# Reading an antibody interface on a cyanobacterial peptidoglycan-binding protein

The site posed a problem of mixed chemistry. Its helical face set acidic and basic side chains around a glycine, and the loops beside it offered exposed backbone with only a little hydrophobic surface. A binder had to fit closely against this shallow relief while replacing the water around any polar group it buried.

The target was a peptidoglycan-binding protein from Cyanophyceae, possibly a single domain of it: MSQQHPSILSRGAQGPEVERLQGELTHLGYDLGSAGVDGIFGEYTEKAVIAFQKDNNITVDGIVGPETGKTLGARLAA

The starting binder was an antibody Fv: VH: EVQLQESGPGLVKPGGSLSLSCAASGFTVSDHNMSWVRQTPERGLEWVAYIYPNSNNSYAPSTVKGRFTVSRDNAKNTLYLQMNSLTSEDTAVYYCAARGRVKGKRTYYWGQGTLVTVSS VL: DIQMTQSPASLSASVGDRVTITCRASENIIILLAWYQQKPGKSPKLLVYNANKLAEGVPSRFSGSGSGTDFSLTISSLQPEDFATYYCQHSYGEPRTFGSGTKLEIK

The two are predicted to dock like this:
């Protein structure tokens, strides 16, 4: 189990936790646009989160909270 | 042409302070993730500071324990590293680096490196 | 902190050889692994990012692979300019850490 408790991440966030999220989404096959893994939660990262949420039948809000974080962890383990 | 030029080498006594500068040309410093990376002969490479574009959001690892502060001056297109409470463990070559992207591919631009020696 | 273990520490090879070097992370870093090349007296050069993406200007003889904890860099046919030290580095959380390097020497 990850020792890192997820912060809530949304449009405008920056930092290492955003880079981690972007790497996870990229690994799972989601498109982050030309910027890729840059540590900046912009439009393409938000769209990727929305797509992930839709694909997993969870709340679709473009925000990485506990539900989306847990779902990301489950998909990365599979 | 992108160029990064660190300030010249420094000699500092333990407990002292030093500010490094890195002048950039060919790109706008505020638009890039800018970094300081140091290298010692025995310990290899270490990221010691970086700062995110268009913000003052920056990071330094616990190894430099708030002693190092990265900043930039957008008017001068220059990155800085303020180093305080220096010890011999901080002796290293310090590189300025910029993360860029060309045709959708990541690249890094690097300065030549500048030697910082902490010795009595 | 996530530790990066490179092997081998040094390797001798001839021009034309296929070379593979490895990097193991102490925790799952998914794909957030980069490879750098460094020649004596020079700054590092990014070769590979996100485990398998070639950086700008890097020849196609370089390739990266792996995910999770086990990663490799392969040079399919060594050229004289490839004799250097190679470092892996993760960016999965903080701090970003490097491996101790693999020195690739001409035989």
């Amino acid at each position: 189990m990850s020792q890192q408790h997820p912060s809530i991440l949304s449009r405008g966030a920056q930092g290492p936790e955003v880079e981690r999220l972007q790497g996870e989404l990229t690994h799972l096959g989601y498109d982050l646009g030309s910027a890729g893994v840059d540590g900046i939660f912009g439009e393409y990262t938000e769209k990727a989160v929305i797509a992930f949420q839709k694909d997993n039948n969870i709340t679709v809000d473009g925000i990485v909270g506990p539900e989306t974080g847990k779902t990301l962890g489950a998909r990365l383990a599979a | 042409e992108v160029q990064l030029q660190e300030s010249g080498p420094g000699l500092v006594k333990p407990g002292g302070s030093l500010s490094l500068s890195c002048a950039a040309s060919g790109f706008t410093v505020s638009d890039h993730n800018m970094s300081w990376v140091r290298q010692t002969p025995e310990r290899g490479l270490e990221w010691v500071a970086y700062i995110y574009p268009n913000s003052n959001n920056s990071y330094a690892p616990s190894t430099v324990k708030g002693r190092f502060t990265v900043s930039r001056d957008n008017a001068k297109n220059t990155l800085y590293l303020q180093m305080n409470s220096l010890t011999s463990e901080d002796t290293a070559v310090y590189y300025c680096a910029a993360r860029g992207r060309v045709k959708g591919k990541r690249t890094y631009y690097w300065g030549q490196g500048t030697l910082v020696t902490v010795s009595s | 902190d996530i530790q990066m273990t490179q092997s081998p520490a040094s390797l001798s090879a001839s021009v034309g050889d296929r070379v593979t070097i490895t990097c193991r992370a102490s925790e799952n870093i998914i794909i957030l692994l980069a490879w750098y090349q460094q020649k004596p007296g020079k700054s590092p050069k990014l070769l590979v990012y996100n485990a398998n993406k070639l950086a700008e200007g890097v020849p196609s003889r370089f390739s990266g692979s792996g995910s999770g904890t086990d990663f490799s860099l392969t040079i399919s046919s060594l050229q004289p300019e490839d004799f250097a030290t190679y470092y892996c580095q993760h960016s999965y959380g903080e701090p970003r850490t490097f491996g101790s390097g693999t020195k690739l020497e001409i035989k």

Residues are numbered sequentially along each chain, not by an antibody scheme. All structures and binding effects here were inferred by computation, and none was observed experimentally.

In the starting model, the light chain lay along the target helix from P16 to H27. Heavy CDR-H2 met the target loop at Q14 and G15, and CDR-H3 reached the loop from S34 to D38. Target E19 sat between them, engaged by heavy Y52, heavy R99 and light R96. Each variant was compared with the working design, the best one up to that point.

## CDR-L1 and CDR-H1

Once light I29V was introduced, the predicted interaction strengthened, and this variant became the working design. Neither isoleucine nor valine made lasting contact with the target from this CDR-L1 position. Elsewhere, heavy Y59 gained a hydrogen bond to the backbone of target Q14, while light Y92 settled against target E24 and lost its hydrogen bond to target R20. Removing a methyl group may have let the loop seat differently, but any such effect was indirect.

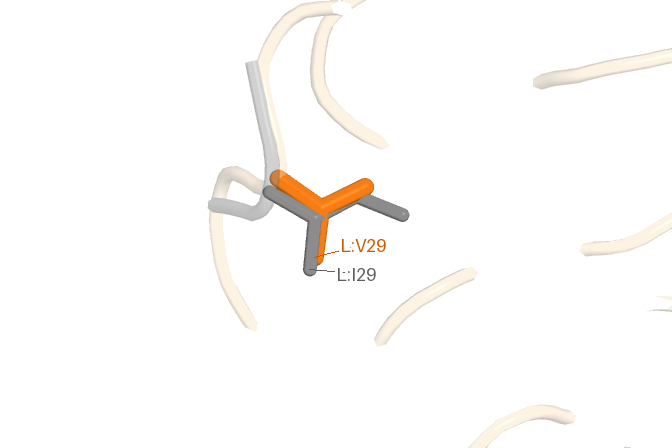
Light I29V, with the old side chain gray and the new one orange; target residues, blue in these close-ups, are too distant to be drawn here. Here and below, any dashes link polar atoms that lie close in one sampled model; the text goes by what most predictions agree on, which may be fewer bonds.

Heavy N33Q, in CDR-H1, was predicted to enhance affinity and was also carried forward. The asparagine had only grazed target E19, whereas the glutamine formed a hydrogen bond with it. Glutamine carries the same amide on an arm longer by one methylene, which probably supplied the missing reach. A carboxylate enclosed in an interface gives up much of its water, so another donor is useful to it.

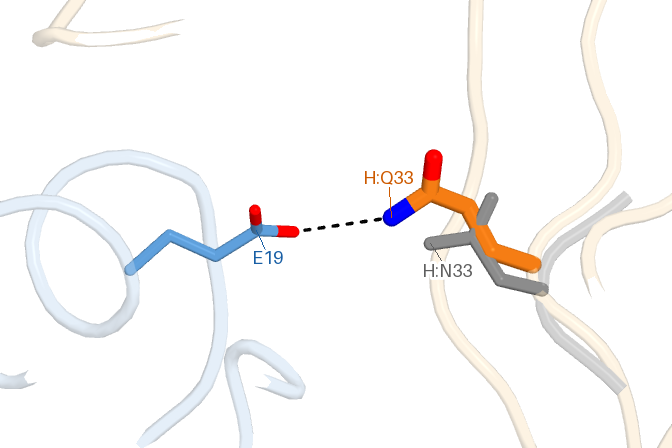
Heavy N33Q beside target E19.

Light I31Q yielded a binder expected to grip less firmly than the working design, and it was dropped. The CDR-L1 isoleucine had rested against target T26. The glutamine instead lay against target H27 and hydrogen-bonded to the backbone of target G23. Backbone groups in a helix are mostly satisfied already, so the new bond may not have repaid the loss of a branched, nonpolar contact.

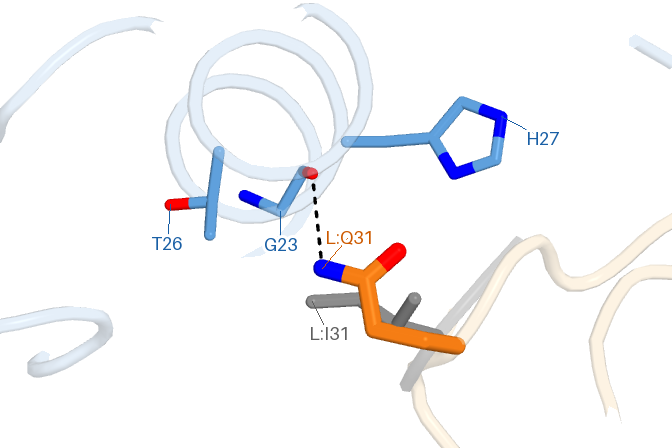
Light I31Q with target G23, T26 and H27.

## CDR-H3 and the helical face

With heavy R101Y in place, the modelled interaction weakened sharply. The CDR-H3 arginine had hydrogen-bonded to the backbone of target S34, and the tyrosine bonded to the backbone of target V37 instead. One backbone bond replaced another, so the contacts alone did not explain so large a penalty. A rigid ring may have been awkward to accommodate against this loop.

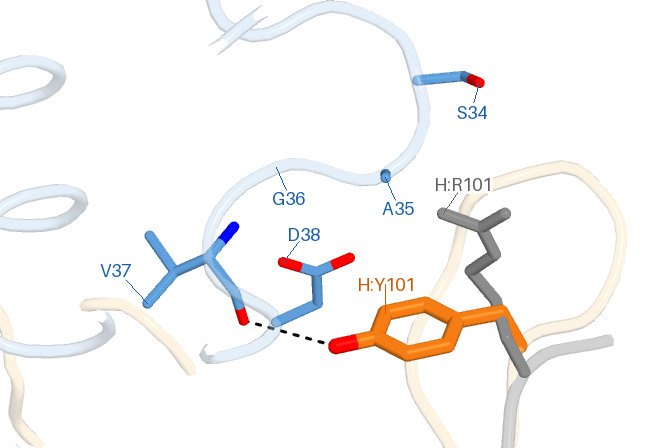
Heavy R101Y beside the target loop from S34 to D38.

Heavy R99Y came out as affinity-reducing in the prediction. This CDR-H3 arginine had formed a salt bridge with target E19 and a hydrogen bond to the backbone of target D38. The tyrosine kept neither and merely brushed target A35, V37 and D38. A guanidinium group can complement a charge and donate hydrogen bonds in several directions at once, which a neutral phenol cannot do.

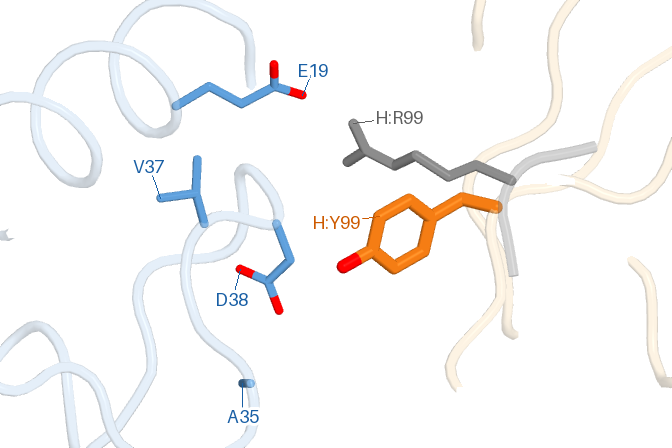
Heavy R99Y with target E19, A35, V37 and D38.

Light I30Y gave a binder with a far weaker predicted grip. The CDR-L1 isoleucine had fitted against target G23, E24 and H27. The tyrosine retained E24 and H27 and reached target L76, but left G23, while light N50 came against target V37. A glycine leaves a shallow hollow on a helix, and a compact aliphatic group probably suited it better than a long, flat ring.

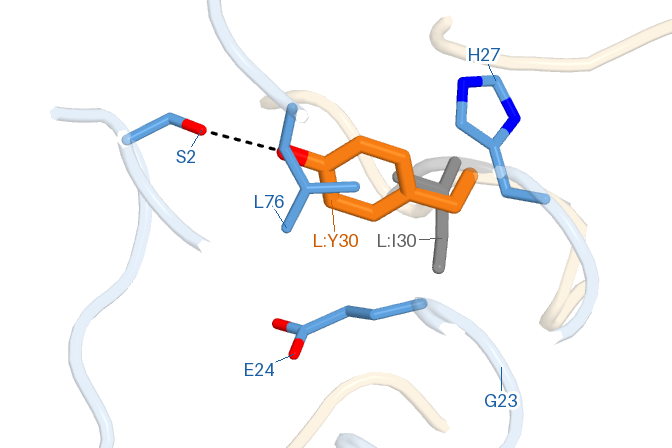
Light I30Y with target S2, G23, E24, H27 and L76.

Once heavy R101A was introduced, the predicted interaction stayed about the same, and the working design kept its arginine. Alanine made no persistent target contact, so the bond to the S34 backbone disappeared, as did the bond from heavy Y59 to the backbone of target Q14. Neither seemed to be worth much, perhaps because water could stand in for both.

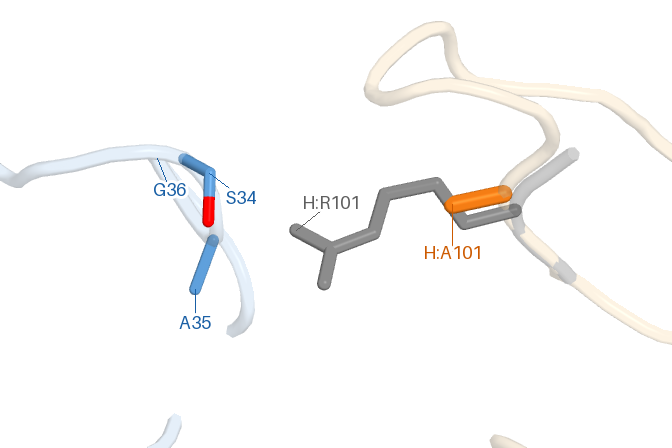
Heavy R101A beside target S34, A35 and G36.

Heavy R101T was likewise computed to be roughly neutral for affinity and was not adopted. Threonine gave up the bond to target S34 and found no regular partner for its hydroxyl. A short, branched side chain was evidently tolerated here without engaging the target.

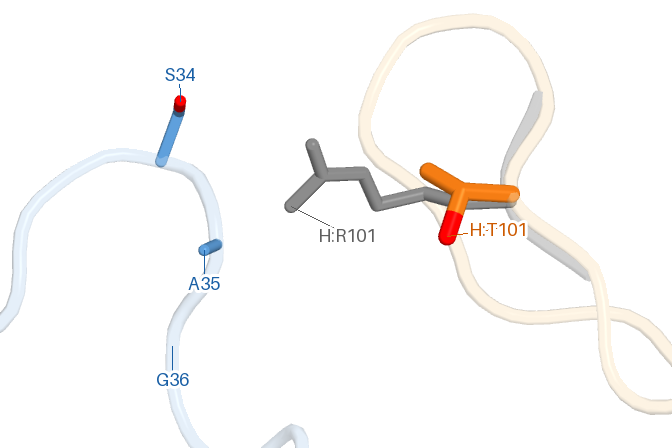
Heavy R101T near target S34, A35 and G36.

Heavy R101G produced a binder expected to hold about as firmly as the working design, which stayed unchanged. Glycine lost the bond to target S34. Heavy Y59 and heavy R99 also lost their backbone bonds to target Q14 and D38, and light I30 drew away from target E24. That R99 could lose its backbone bond here at little cost suggested that its salt bridge was the more valuable of its interactions.

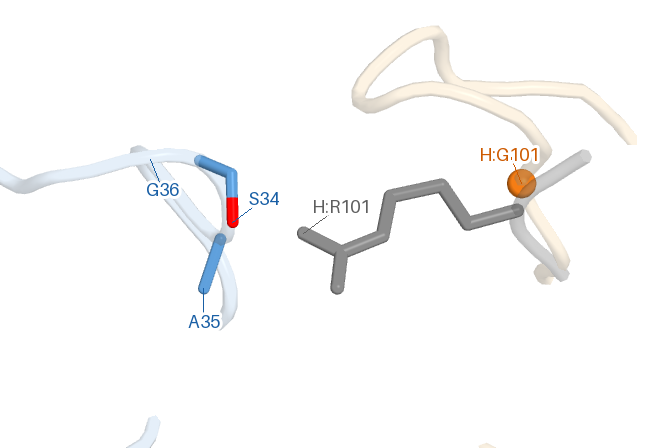
Heavy R101G alongside target S34, A35 and G36.

With light I30N, the predicted interaction weakened severely. The isoleucine had covered target G23, E24 and H27, but the asparagine variant could not be placed reliably on the target, so no new contacts could be read. Asparagine is fairly close to isoleucine in size but polar. Taken with the tyrosine result, this suggested that the position needed both a compact shape and a nonpolar surface.

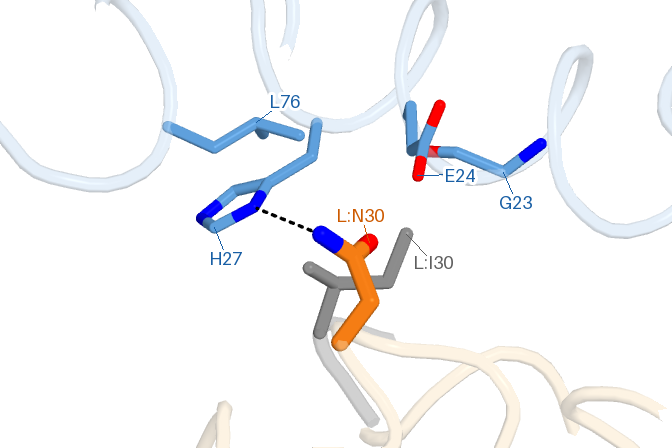
Light I30N with target G23, E24, H27 and L76.

For heavy R101S, the computed effect on affinity was about neutral, and the substitution was left aside. Serine lost the bond to target S34 and formed nothing lasting in its place. Since all the small residues tried here were tolerated, the tyrosine's penalty more likely came from the ring it added than from the arginine it removed.

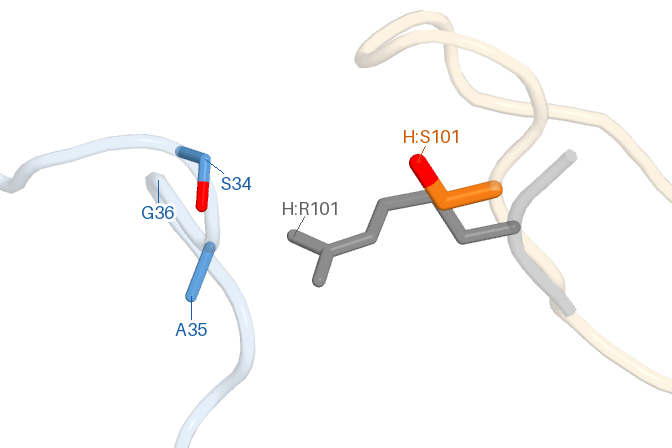
Heavy R101S next to target S34, A35 and G36.

## CDR-H2 and the light-chain footprint

Heavy Y59S yielded a binder predicted to grip far less firmly. The CDR-H2 tyrosine had covered target G15 and P16 and hydrogen-bonded to the Q14 backbone, whereas serine only skimmed P16. Heavy N57 took up a bond to that backbone and light N50 met target V37, but heavy S55 lost its bond to Q14 and light Y92 lost its packing against target E24. Because the Y59 hydrogen bond had vanished harmlessly in other variants, the ring was probably what mattered. Glycine and proline offer good surfaces for an aromatic face.

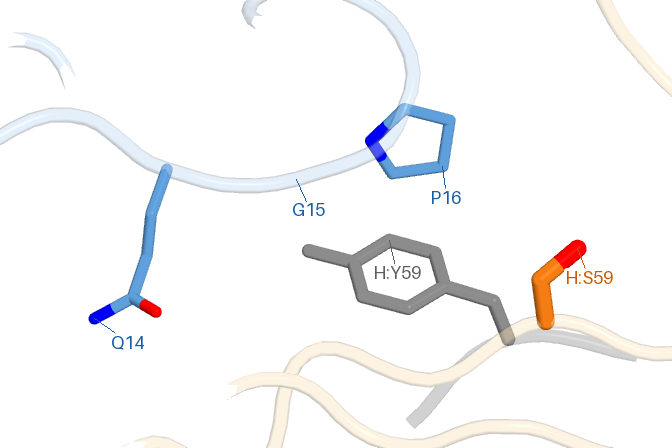
Heavy Y59S with target Q14, G15 and P16.

Once light L32E was introduced, the modelled interaction became far weaker. The CDR-L1 leucine had lain against target R20 and G23, and with glutamate no trustworthy arrangement of the complex emerged. The nearby R20 might have looked like a salt-bridge partner, but target E19 was also close. Burying a carboxylate against the helix, near another negative charge, would plausibly be costly.

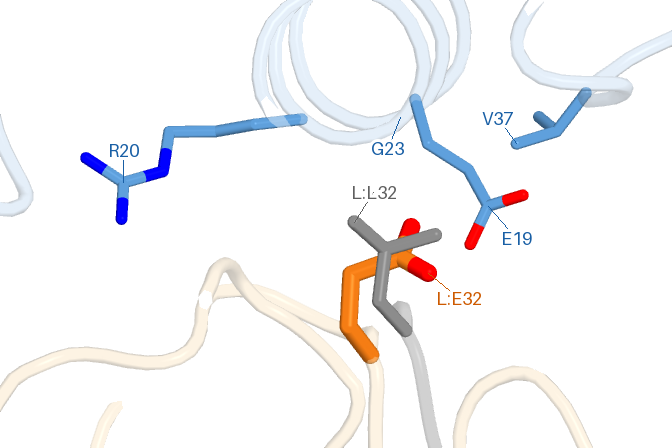
Light L32E with target E19, R20, G23 and V37.

Light Y92E, in CDR-L3, was predicted to reduce affinity greatly. The tyrosine had lain across target R20 and E24 and hydrogen-bonded to E24. The glutamate stayed against R20 and formed a salt bridge with it, but abandoned E24. Light N50 also met target V37, and heavy Y59 lost its bond to the Q14 backbone. The ring had served both charged neighbours, while a carboxylate would attract one and repel the other.

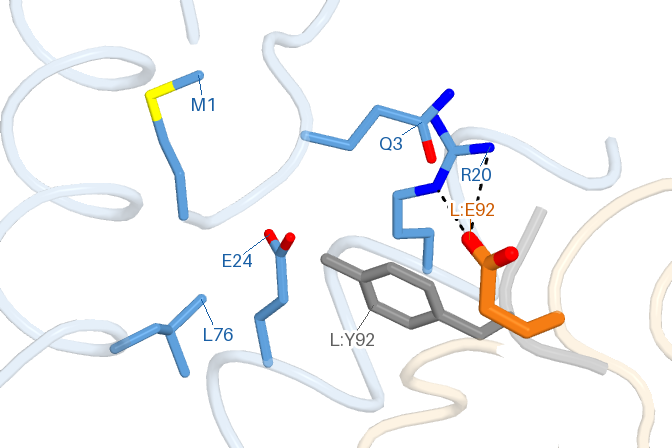
Light Y92E with target M1, Q3, R20, E24 and L76.

Heavy Y52K gave a binder with a much looser expected hold. This CDR-H2 tyrosine had contacted target Q14, G15, P16, E19 and G39 and hydrogen-bonded to E19. With lysine the binder shifted on the target, and the new side chain touched P16 and formed a salt bridge with target E17. Heavy R106 paired with E19, and light N50 met target V37 and bonded to its backbone. However, heavy Q33 lost E19, heavy P53 lost target I40, and heavy S55 lost Q14. The tyrosine apparently fixed the register of the heavy chain, and the new ion pairs did not make up for it.

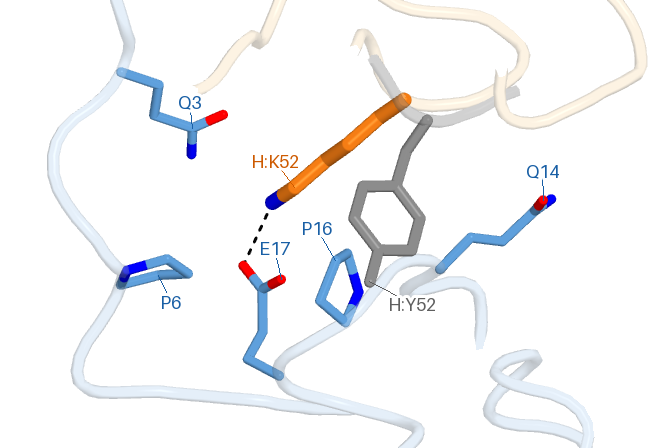
Heavy Y52K, with the old binder laid onto the new pose, and target Q3, P6, Q14, P16 and E17.

With heavy N57T, the predicted interaction strengthened, and this variant became the working design. The CDR-H2 asparagine had bonded to target Q14 in the starting model but by now had no stable contact, and threonine made none either. The only change in contacts was the loss of the heavy Y59 bond to the Q14 backbone, which did not explain the gain. A β-branched residue may have steadied the loop.

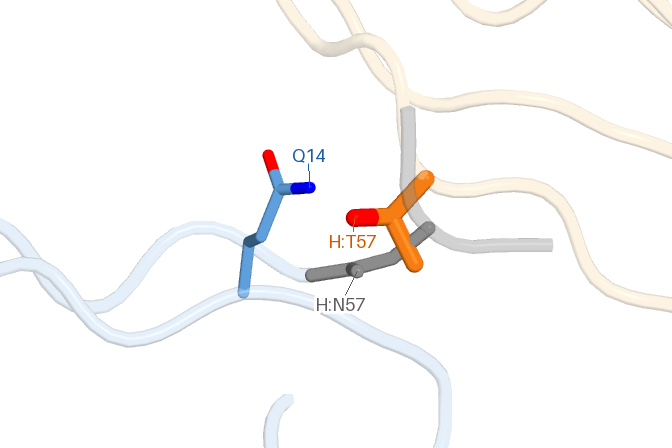
Heavy N57T near target Q14.

Light L32F was computed to be strongly affinity-reducing. Phenylalanine lay against target G23 just as leucine had, but other contacts gave way. Heavy R99 lost its bond to the backbone of target D38, heavy R101 left target A35, and light I30 left target E24. The larger ring may have wedged the surfaces apart. Together with the glutamate variant, it pointed to a nonpolar space of limited size.

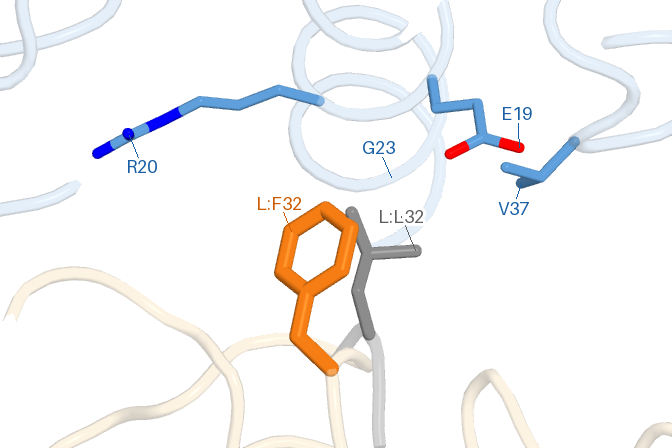
Light L32F with target E19, R20, G23 and V37.

Light Y92E, now made in the design carrying heavy T57, yielded a binder predicted to grip less firmly, though the penalty was smaller than before. Glutamate again traded the tyrosine's packing and hydrogen bond at target E24 for a salt bridge with target R20. Light N50 met target V37, and light I30 lost contact with target L76. In both backgrounds, the ion pair seemed a poor exchange for the ring.

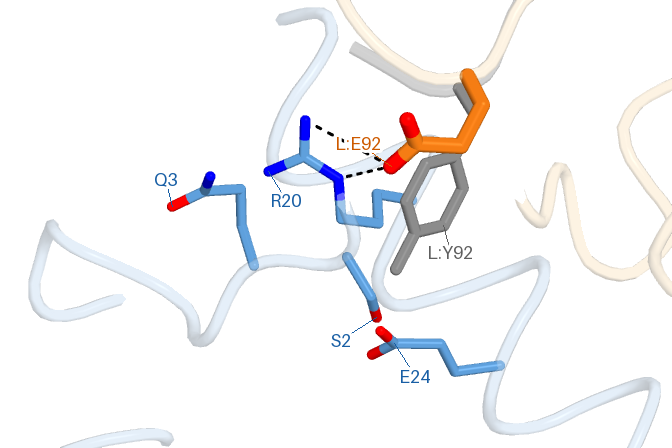
Light Y92E with target S2, Q3, R20 and E24.

## The assembled interface

The best design carried light I29V, heavy N33Q and heavy N57T: VH: EVQLQESGPGLVKPGGSLSLSCAASGFTVSDHQMSWVRQTPERGLEWVAYIYPNSNTSYAPSTVKGRFTVSRDNAKNTLYLQMNSLTSEDTAVYYCAARGRVKGKRTYYWGQGTLVTVSS VL: DIQMTQSPASLSASVGDRVTITCRASENVIILLAWYQQKPGKSPKLLVYNANKLAEGVPSRFSGSGSGTDFSLTISSLQPEDFATYYCQHSYGEPRTFGSGTKLEIK

It was predicted to bind far better than the starting antibody, and its interface was modelled with confidence. Of the retained substitutions, only heavy Q33 directly engaged the target.

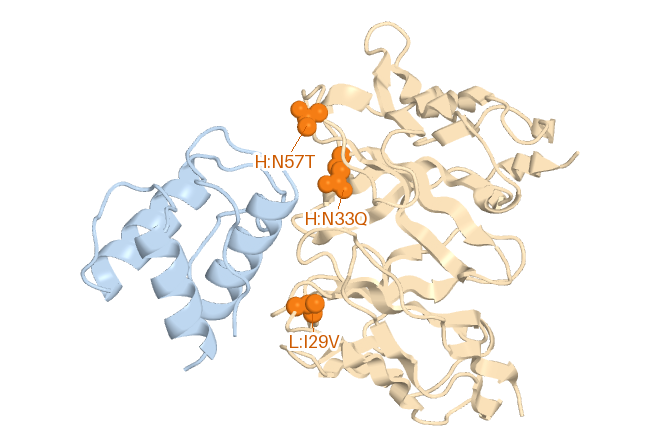
The whole final complex, with the target pale blue, the binder pale orange and the side chains that differ from the start as orange spheres.

The predictions favored surrounding target E19 with donors and positive charge: glutamine at heavy 33, tyrosine at heavy 52 and arginine at heavy 99, alongside light R96, which was never varied. They favored aromatic rings at heavy 52 and 59 over target G15 and P16, and at light 92 across target R20 and E24. Around target G23, T26 and H27, they preferred branched aliphatic side chains, with isoleucine at light 30 and 31 and leucine at light 32. Just outside the contact surface, valine at light 29 and threonine at heavy 57 were favored for reasons that remained uncertain, while heavy 101 accepted arginine or a small residue.

The models argued against aromatic bulk at light 30, light 32 and heavy 101, against polar or charged groups in the CDR-L1 aliphatic patch, and against giving up a well-seated tyrosine for a new salt bridge.